The target was a peptidase A2 domain-containing protein from the PVC group.

Target sequence: MALIYHYKILPGKKGSKVKTPSIPVCFKGNSNLKMDVIALVDSGADCSVIPKGLAEVLNLDLTGPKQDSFGFGGKIECIESDVSITLRQNHEEHEFKIPILVSSDDSCPIILGRNKFFSKFKITFDGKHEKLILKKHTV

Starting antibody Fv, with its heavy (HC) and light (LC) chains each numbered sequentially: VH: QVQLQQSGGGLVQPGGSMKIFCAASGFTGKIQKMDWVRQSPEKGLEWVAEIQLGYFPSETYYAESVKGRFTITRDDSKSRMSLQMNSLRAEDTGIYYCSGYYKNLFYWGQGTTVTVSS VL: DIQLTQTPLSLPVSLGDQASISCRSSQSLLQSNGNTDLHWYLQKPGQSPKLLIYKVSNRASGVPDRFSGSGSGTDFTLKISSVEAEDLGVYFCSQTTGDMTFGGGTKLEIK

In silico complex, binder last:
Amino acid sequence: MALIYHYKILPGKKGSKVKTPSIPVCFKGNSNLKMDVIALVDSGADCSVIPKGLAEVLNLDLTGPKQDSFGFGGKIECIESDVSITLRQNHEEHEFKIPILVSSDDSCPIILGRNKFFSKFKITFDGKHEKLILKKHTV
Amino acid sequence: QVQLQQSGGGLVQPGGSMKIFCAASGFTGKIQKMDWVRQSPEKGLEWVAEIQLGYFPSETYYAESVKGRFTITRDDSKSRMSLQMNSLRAEDTGIYYCSGYYKNLFYWGQGTTVTVSS
Amino acid sequence: DIQLTQTPLSLPVSLGDQASISCRSSQSLLQSNGNTDLHWYLQKPGQSPKLLIYKVSNRASGVPDRFSGSGSGTDFTLKISSVEAEDLGVYFCSQTTGDMTFGGGTKLEIK
């Protein structure tokens, strides 16, 4: 009925004791290429973001429109694409396509933003108990 | 010139063990995944196992018929993967191919015969 | 697992004939990202399978123009516009939408 996740420290944030609403997600590319990752669920992000290295591992389409974003070194180029993701817990499995931005900054976190992700679930951020609850809409 | 070269194989008794190998050469980039596929007159082409090679630790996947008995490993220093086959059964007999996926193309090794017979 | 059914099992031809081979899947191979990972191979006696067509209709490197693939959803076809002697052997369809599966094969042989 519902997917329940405890907050996690994002990979690559050594020394941090701050846990975030990050969940395990399977990203699926061409010809059943797959990678299990920890992704931040971010209601403040319009679109999901992944690093270019992950897109290359999955052989995703990188011929889409380019955008600029800003980071510490100045502009960061992003490419519009899409990817299939799977959320799996217990005996439940949910697979669907989301639009993504592929960031040339390989150090960027994997972010699940609002576009085509938040509409799939009723999402509860329980900050007191440091957990995230995803409940699929029934109709 | 891309090539997958297989080695190992031969005759083994039921219940025995065997290890077979697949070595890659000539690729200008990283092979994204590799699969073991076996062929027999009774079952045709049958997928056996897969390893995702784009990252560490590699994820591995197995057909239900071999799960718990077969193990894939990778050796990047030799650009080689192997399939350890334990508790072999007569139905494991066949020609074993490795297949590598690179930029939408599947490349195949030459095959190696595994015969499980008493 | 996704089952693939090929027809015919055997296809006798004369050189120069058009040949057509069908592959039907037990479920749609159209993925959520719009891709269809349906492929065609030729296996000649004593050899490993050789990729002919990937993703329904794309010819692999070095594959002659007489080979073409088509289809969508559950129904796929490989066509050979004018059969040559080097085309004889067993043809397989394969899908990689999920765990890899293969059709039973179609033997292309001389009448």
């Amino acid at each position: 009925m519902a997917l329940i996740y405890h907050y996690k420290i994002l990979p690559g944030k050594k020394g941090s004791k701050v846990k975030t609403p990050s969940i395990p997600v399977c990203f699926k590319g061409n010809s059943n290429l797959k990678m299990d990752v920890i992704a931040l669920v971010d209601s403040g992000a319009d679109c999901s973001v992944i690093p270019k290295g992950l897109a290359e591992v999955l052989n995703l389409d990188l011929t889409g429109p380019k955008q600029d974003s800003f980071g510490f070194g100045g502009k960061i180029e992003c490419i519009e694409s899409d990817v299939s993701i799977t959320l799996r817990q217990n005996h439940e499995e949910h697979e669907f396509k989301i639009p993504i931005l592929v960031s040339s900054d390989d150090s960027c976190p994997i972010i699940l933003g609002r576009n085509k992700f938040f509409s799939k679930f009723k999402i509860t951020f329980d900050g007191k108990h440091e957990k995230l609850i995803l409940k699929k809409h029934t109709v | 010139q891309v090539q997958l070269q297989q080695s190992g194989g031969g005759l083994v008794q039921p219940g025995g063990s065997m290890k077979i190998f697949c070595a890659a050469s000539g690729f200008t980039g990283k092979i994204q995944k590799m699969d073991w596929v076996r062929q027999s007159p009774e079952k045709g082409l049958e997928w056996v196992a897969e390893i995702q090679l784009g990252y560490f630790p590699s994820e591995t996947y197995y057909a239900e018929s071999v799960k718990g008995r077969f193990t894939i490993t990778r050796d990047d220093s030799k650009s080689r993967m192997s399939l350890q086959m334990n508790s072999l059964r007569a139905e494991d007999t066949g020609i074993y191919y490795c297949s590598g996926y690179y930029k939408n193309l599947f490349y195949w090794g030459q095959g190696t015969t595994v015969t499980v017979s008493s | 697992d996704i089952q693939l059914t090929q027809t015919p099992l055997s296809l006798p031809v004369s050189l120069g004939d058009q040949a057509s081979i069908s592959c039907r899947s037990s479920q749609s191979l159209l993925q959520s990202n719009g891709n269809t990972d349906l492929h065609w191979y030729l296996q000649k006696p004593g050899q490993s399978p050789k990729l002919l067509i990937y993703k329904v209709s794309n010819r692999a490197s070095g594959v002659p123009d007489r080979f073409s693939g088509s289809g969508s959803g559950t129904d796929f076809t490989l066509k050979i516009s004018s059969v040559e002697a080097e085309d004889l052997g067993v043809y397989f369809c394969s899908q990689t939408t999920g765990d890899m599966t293969f059709g039973g094969g179609t033997k292309l042989e001389i009448k």

All structures and binding effects described here were computed predictions, not measurements.

## Step 1: HC Tyr101→His

HC Tyr101, in CDR-H3, lay against target Ser31 and Leu33 and hydrogen-bonded to Asn59. The predicted effect of substituting histidine was a far looser hold, so the starting design remained the parent sequence. The variant could not be placed reliably, but the smaller, more polar ring may have been unable to supply both packing and a hydrogen bond.

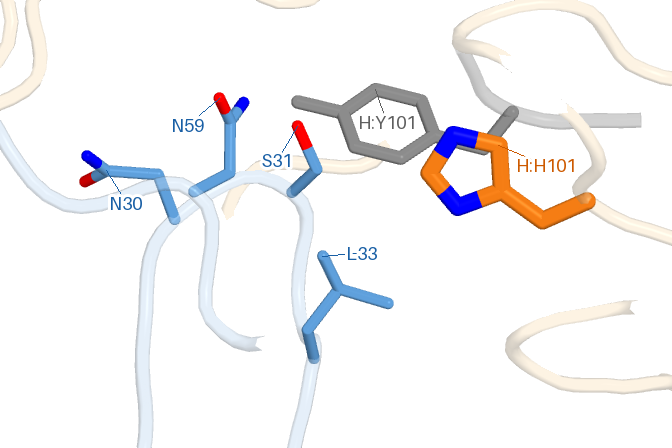
HC Tyr101→His, with the old side chain gray, the new one orange, and target Asn30, Ser31, Leu33 and Asn59 blue. The close-ups each come from a single predicted structure, whose polar contacts are dashed; the text counts only contacts that most of the models share.

## Step 2: HC Tyr101→Leu and LC Gly98→Tyr

The same tyrosine became leucine, while LC Gly98 in CDR-L3, whose backbone hydrogen-bonded to target Asn32, became tyrosine. With both substitutions, the binder was predicted to grip far worse, and neither was kept. No dependable binding arrangement emerged. Losing the aromatic ring and hydroxyl, crowding CDR-L3, or both could have been responsible.

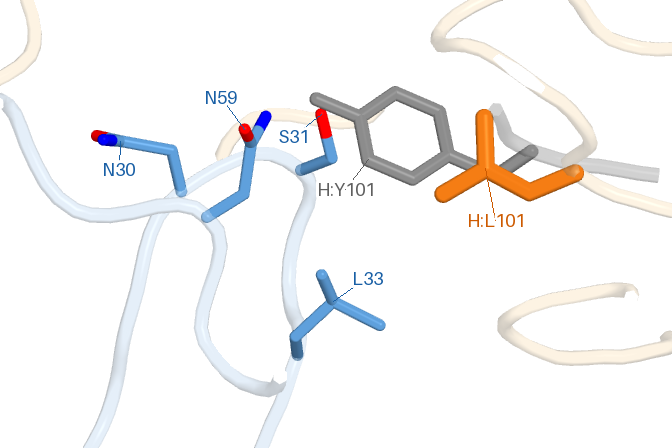
HC Tyr101→Leu with target Asn30, Ser31, Leu33 and Asn59.

## Step 3: HC Gly54→Asn

HC Gly54, in CDR-H2, only grazed Val57 on a target helix. Modeling suggested that with asparagine there the binder lost affinity, so glycine stayed. The new contacts were uncertain, though this loop may have needed glycine's small size or backbone freedom.

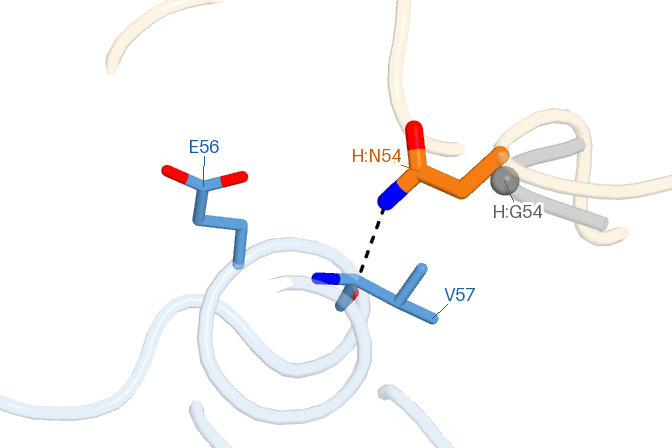
HC Gly54→Asn with target Glu56 and Val57.

## Step 4: LC Gly98→Arg

LC Gly98, the backbone partner of target Asn32, was now changed alone. Arginine was predicted to render the binder far less potent at binding than the parent sequence and was discarded. The complex was too uncertain to interpret, but a long, charged side chain plausibly fitted poorly beside this target loop.

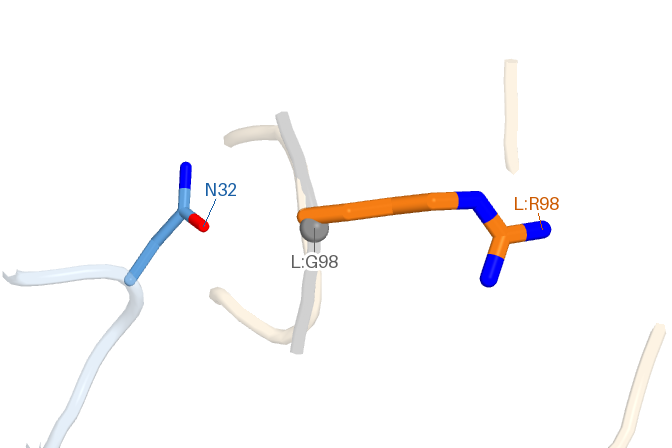
LC Gly98→Arg with target Asn32.

## Step 5: HC Tyr55→Trp and LC Asp37→Gln

HC Tyr55, in CDR-H2, touched target Met35 and Val57 and hydrogen-bonded to the Lys34 backbone. LC Asp37, in CDR-L1, bonded to both the backbone and side chain of target Ser31. With tryptophan and glutamine in their places, predicted binding went down sharply, and the pair was dropped. No trustworthy structure resulted. The larger ring may have clashed, or the longer, neutral glutamine may have disrupted the bonds to Ser31.

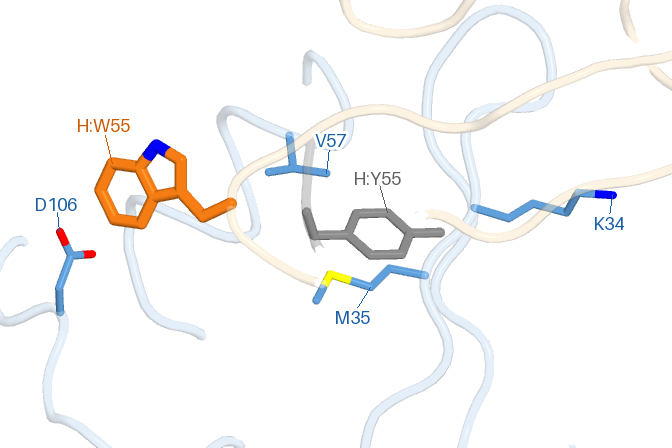
HC Tyr55→Trp, overlaid on the earlier design's pose, with target Lys34, Met35, Val57 and Asp106.

## Step 6: LC Ser32→Asp

LC Ser32, in CDR-L1, hydrogen-bonded to Ser84 on a target strand. Changing it to aspartate had no net effect on predicted binding, and the parent sequence stood. The aspartate rested against target Lys97 instead. Elsewhere, HC Gln52 gained contact with target Lys34, while HC Gln32 lost its bond to the target's Glu56 backbone, so gains and losses may have cancelled.

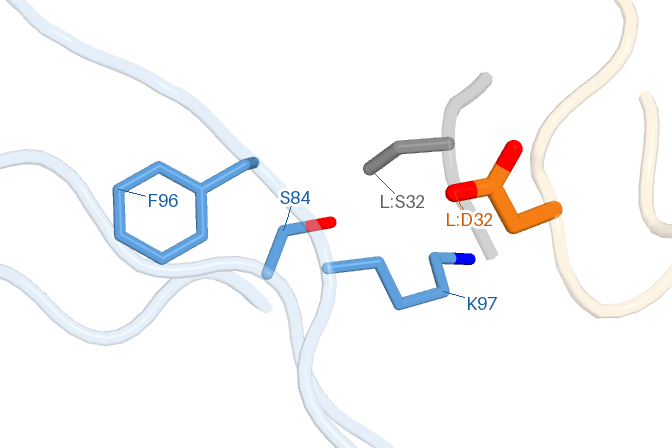
LC Ser32→Asp with target Ser84, Phe96 and Lys97.

## Step 7: HC Tyr55→Met and LC Ser32→Asn

Methionine replaced the HC ring beside target Met35 and Val57, and asparagine replaced the LC serine bonded to target Ser84. The modeled effect was a looser hold, and both were set aside. The binder's placement was unclear. Flexible methionine may have packed less well than a flat ring, although its effect could not be separated from the asparagine's.

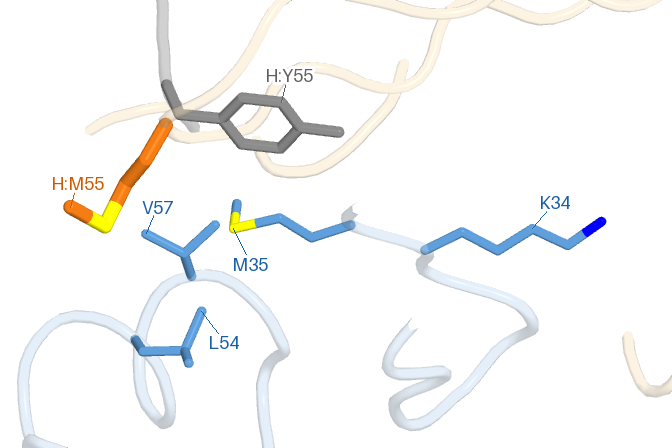
HC Tyr55→Met with target Lys34, Met35, Leu54 and Val57.

## Step 8: HC Lys33→Met and LC Thr96→Gln

HC Lys33, in CDR-H1, hydrogen-bonded to the target's Ser31 backbone and touched Ser31 and Leu33. LC Thr96, in CDR-L3, bonded to target Ser31 and, backbone to backbone, to Asn32. With methionine and glutamine, the binder was expected to grip far worse, and the parent sequence was retained. No convincing complex was found. Methionine lacks lysine's hydrogen-bonding amine and glutamine is longer than threonine, so either could have upset the network around Ser31.

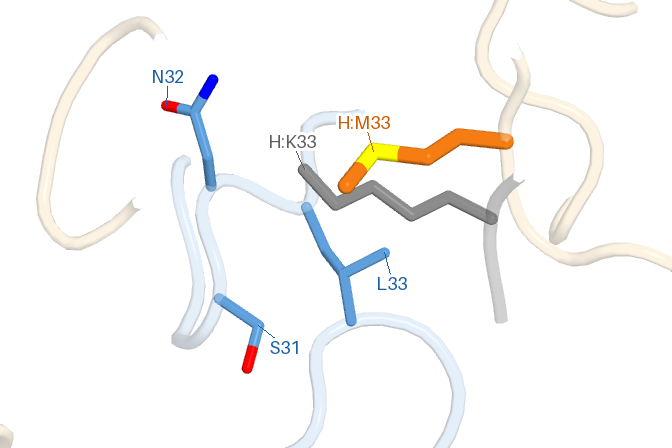
HC Lys33→Met with target Ser31, Asn32 and Leu33.

## Step 9: LC Ser32→Asp and LC Asp99→Ser

Aspartate again replaced the partner of target Ser84, while serine replaced LC Asp99, a CDR-L3 residue that brushed target Asn32. Modeling suggested that the binder retained about the same affinity, and the pair was not adopted. LC Ser99 still only brushed Asn32. LC Asp32 bonded through its backbone to target Lys97 but sat near Glu95, where charge repulsion may have offset any benefit.

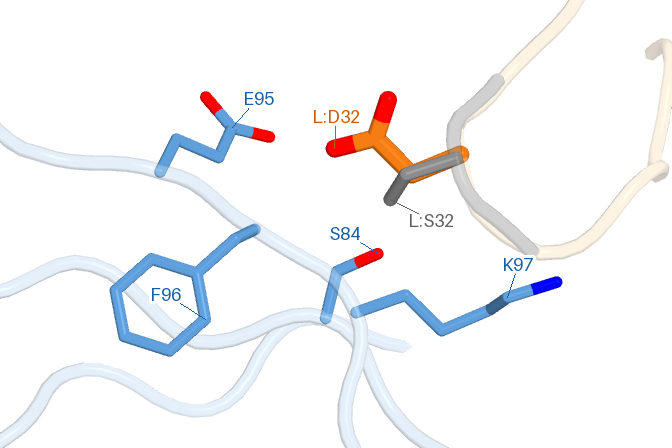
LC Ser32→Asp with target Ser84, Glu95, Phe96 and Lys97.

## Step 10: HC Asn104→Asp

HC Asn104, in CDR-H3, hydrogen-bonded to target Asn59. Aspartate, similar in shape but negatively charged, was predicted to make the binder more potent at binding, and it entered the parent sequence. It made only glancing contact with target Asn30 and Asn59. Hydrogen bonds from HC Gln32 to target Glu56 and from LC Lys55 to target Asn30 also disappeared, so the contacts did not explain the gain.

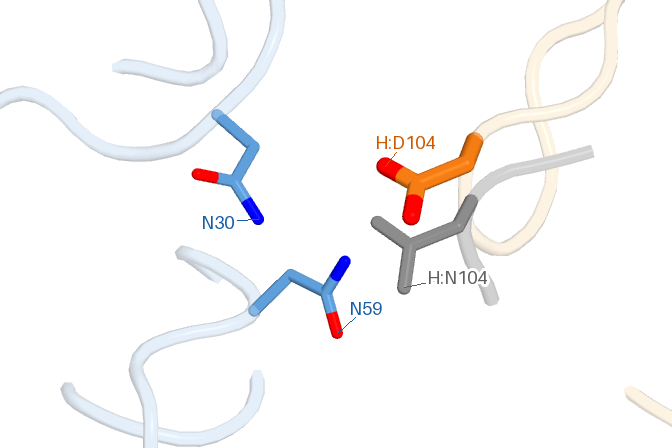
HC Asn104→Asp with target Asn30 and Asn59.

## Step 11: HC Leu53→Asn

HC Leu53, in CDR-H2, had no consistent contact with the target. With asparagine, predicted binding went up, and the substitution was carried forward.

HC Asn53 merely skimmed target Val57, but nearby HC Tyr55 traded its contacts with target Lys34 and Val57 for packing against Pro51 and Gly53. HC Gln32 regained its bond to target Glu56, while LC Thr97 lost one to target Lys28. The benefit was probably indirect, arising from a reseating of CDR-H2.

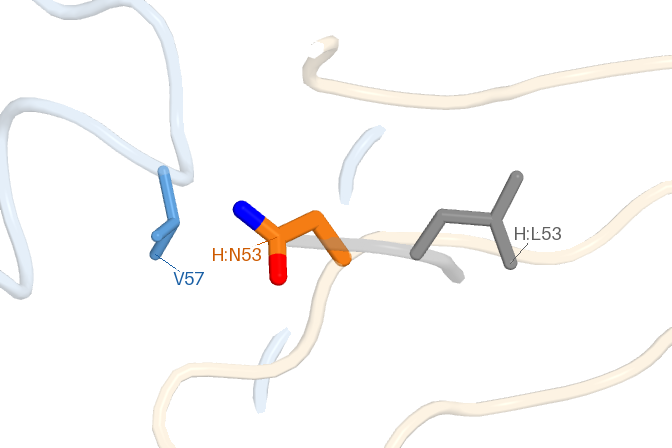
HC Leu53→Asn with target Val57.

## Step 12: HC Gln32→Arg and HC Tyr55→Trp

HC Gln32, in CDR-H1, touched target Leu33 and Asn59 and bonded to the Glu56 backbone. HC Tyr55 covered target Met35, Pro51, Gly53 and Leu54. What followed from arginine and tryptophan was a large predicted impairment, and both were rejected.

The binder shifted. HC Arg32 still touched target Leu33 but bonded to the Val57 backbone, and HC Trp55 met target Met35, Val37 and Leu54. Although HC Glu59 and LC Gln31 gained contacts, HC Lys33 and HC Tyr101 lost their packing against target Ser31, and the latter lost its bond to Asn59. Either bulkier residue may have displaced the binder from these anchors.

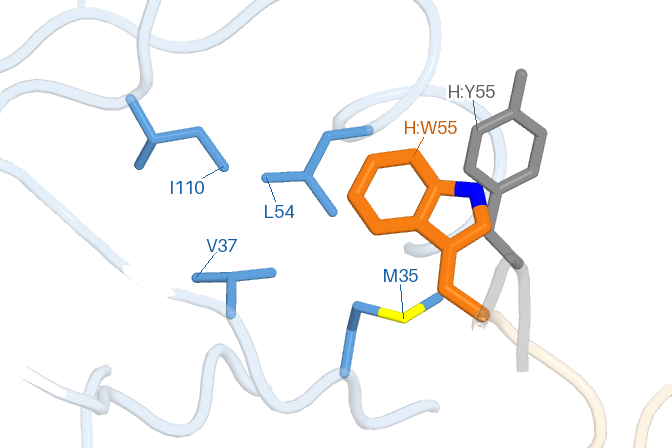
HC Tyr55→Trp, with the old binder overlaid on the new pose, beside target Met35, Val37, Leu54 and Ile110.

## Step 13: LC Ser32→Val and LC Gly98→Ala

LC Ser32 now hydrogen-bonded to target Ser84 and Glu95, and the LC Gly98 backbone to target Asn32. The computed effect of valine and alanine was a tighter hold, and both joined the parent sequence.

LC Val32 lay along target Glu95, Phe96 and Lys97, while LC Ala98 scarcely reached Asn32 and LC Asn33 lost a backbone bond to target Ser84. Nonpolar packing along the strand may have outweighed the lost hydrogen bonds, though neither substitution was tested alone.

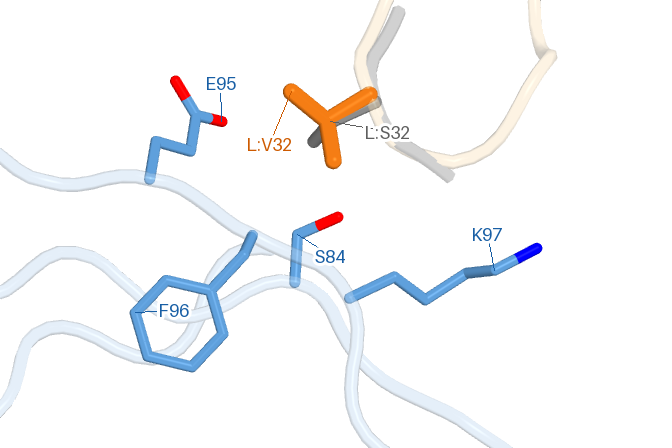
LC Ser32→Val with target Ser84, Glu95, Phe96 and Lys97.

## Step 14: HC Pro57→Lys

HC Pro57, in CDR-H2, made no lasting target contact. With lysine, the binder was predicted to grip better, and this became the parent sequence. The lysine only grazed target Met35, but HC Lys33 gained a hydrogen bond to the side chain of target Ser31. Removing proline's backbone constraint may have let the loops settle more favorably.

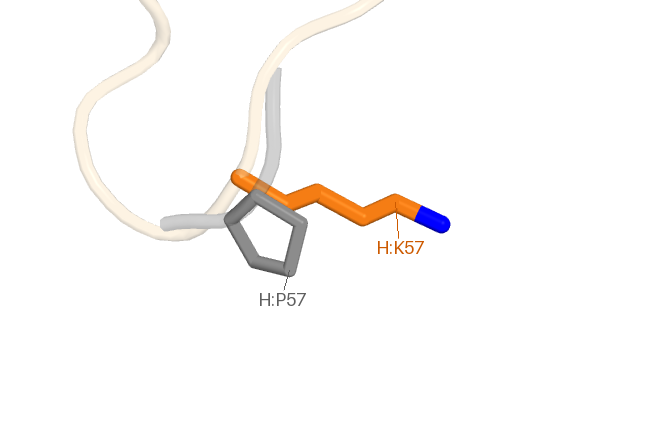
HC Pro57→Lys, with no target residue near enough to draw.

## Step 15: HC Tyr102→Gln

HC Tyr102, in CDR-H3, did not regularly touch the target. Modeling suggested that with glutamine the binder retained about the same affinity, and the parent sequence was left unchanged. Glutamine found no stable partner either, which probably explained the indifference.

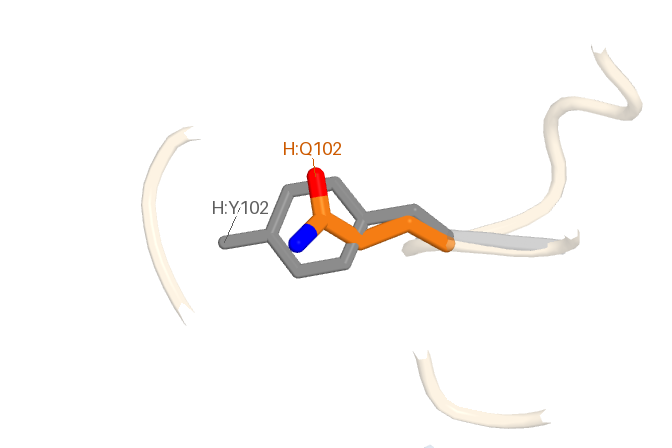
HC Tyr102→Gln, with no target residue near enough to draw.

## The resulting design

The best design combined HC Leu53→Asn, HC Pro57→Lys, HC Asn104→Asp, LC Ser32→Val and LC Gly98→Ala. It had a confidently modeled interface and was predicted to bind far better than the start.

Final sequence: VH: QVQLQQSGGGLVQPGGSMKIFCAASGFTGKIQKMDWVRQSPEKGLEWVAEIQNGYFKSETYYAESVKGRFTITRDDSKSRMSLQMNSLRAEDTGIYYCSGYYKDLFYWGQGTTVTVSS VL: DIQLTQTPLSLPVSLGDQASISCRSSQSLLQVNGNTDLHWYLQKPGQSPKLLIYKVSNRASGVPDRFSGSGSGTDFTLKISSVEAEDLGVYFCSQTTADMTFGGGTKLEIK

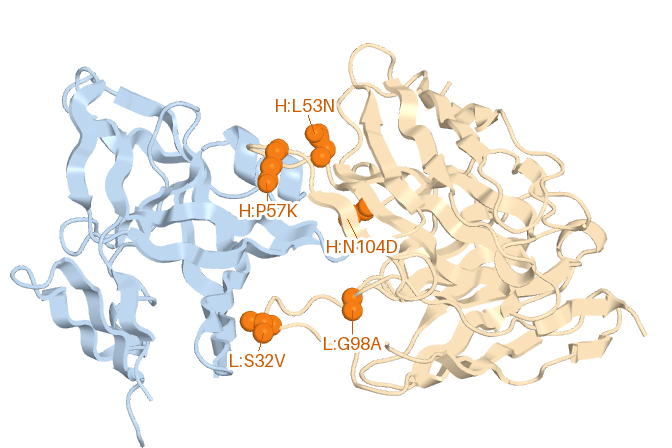
The final complex, with the target pale blue, the binder pale orange and the substituted side chains as orange spheres.

The predictions favored preserving the polar network around the target's Asn30–Lys34 loop. HC Lys33, LC Asp37 and LC Thr96 hydrogen-bonded to Ser31, LC Asn35 to Asn30, and HC Gln52 to the loop's backbone. HC Tyr101 and HC Gln32 bridged target Leu33 and Asn59, and HC Asp104 also bonded to Asn59 in the final model. Aromatic HC Tyr55 and HC Phe56 covered the patch around target Met35.

Around this core, the models favored small nonpolar residues as the pair LC Val32 and LC Ala98, and polar residues at HC 53 and HC 57, with glycine kept at HC 54. They disfavored histidine at HC 101 and arginine at LC 98, and found no advantage in aspartate at LC 32. Every variant that replaced HC Tyr55 or a hydrogen-bonding partner of target Ser31 was also predicted to bind worse, although those substitutions were only tested in pairs.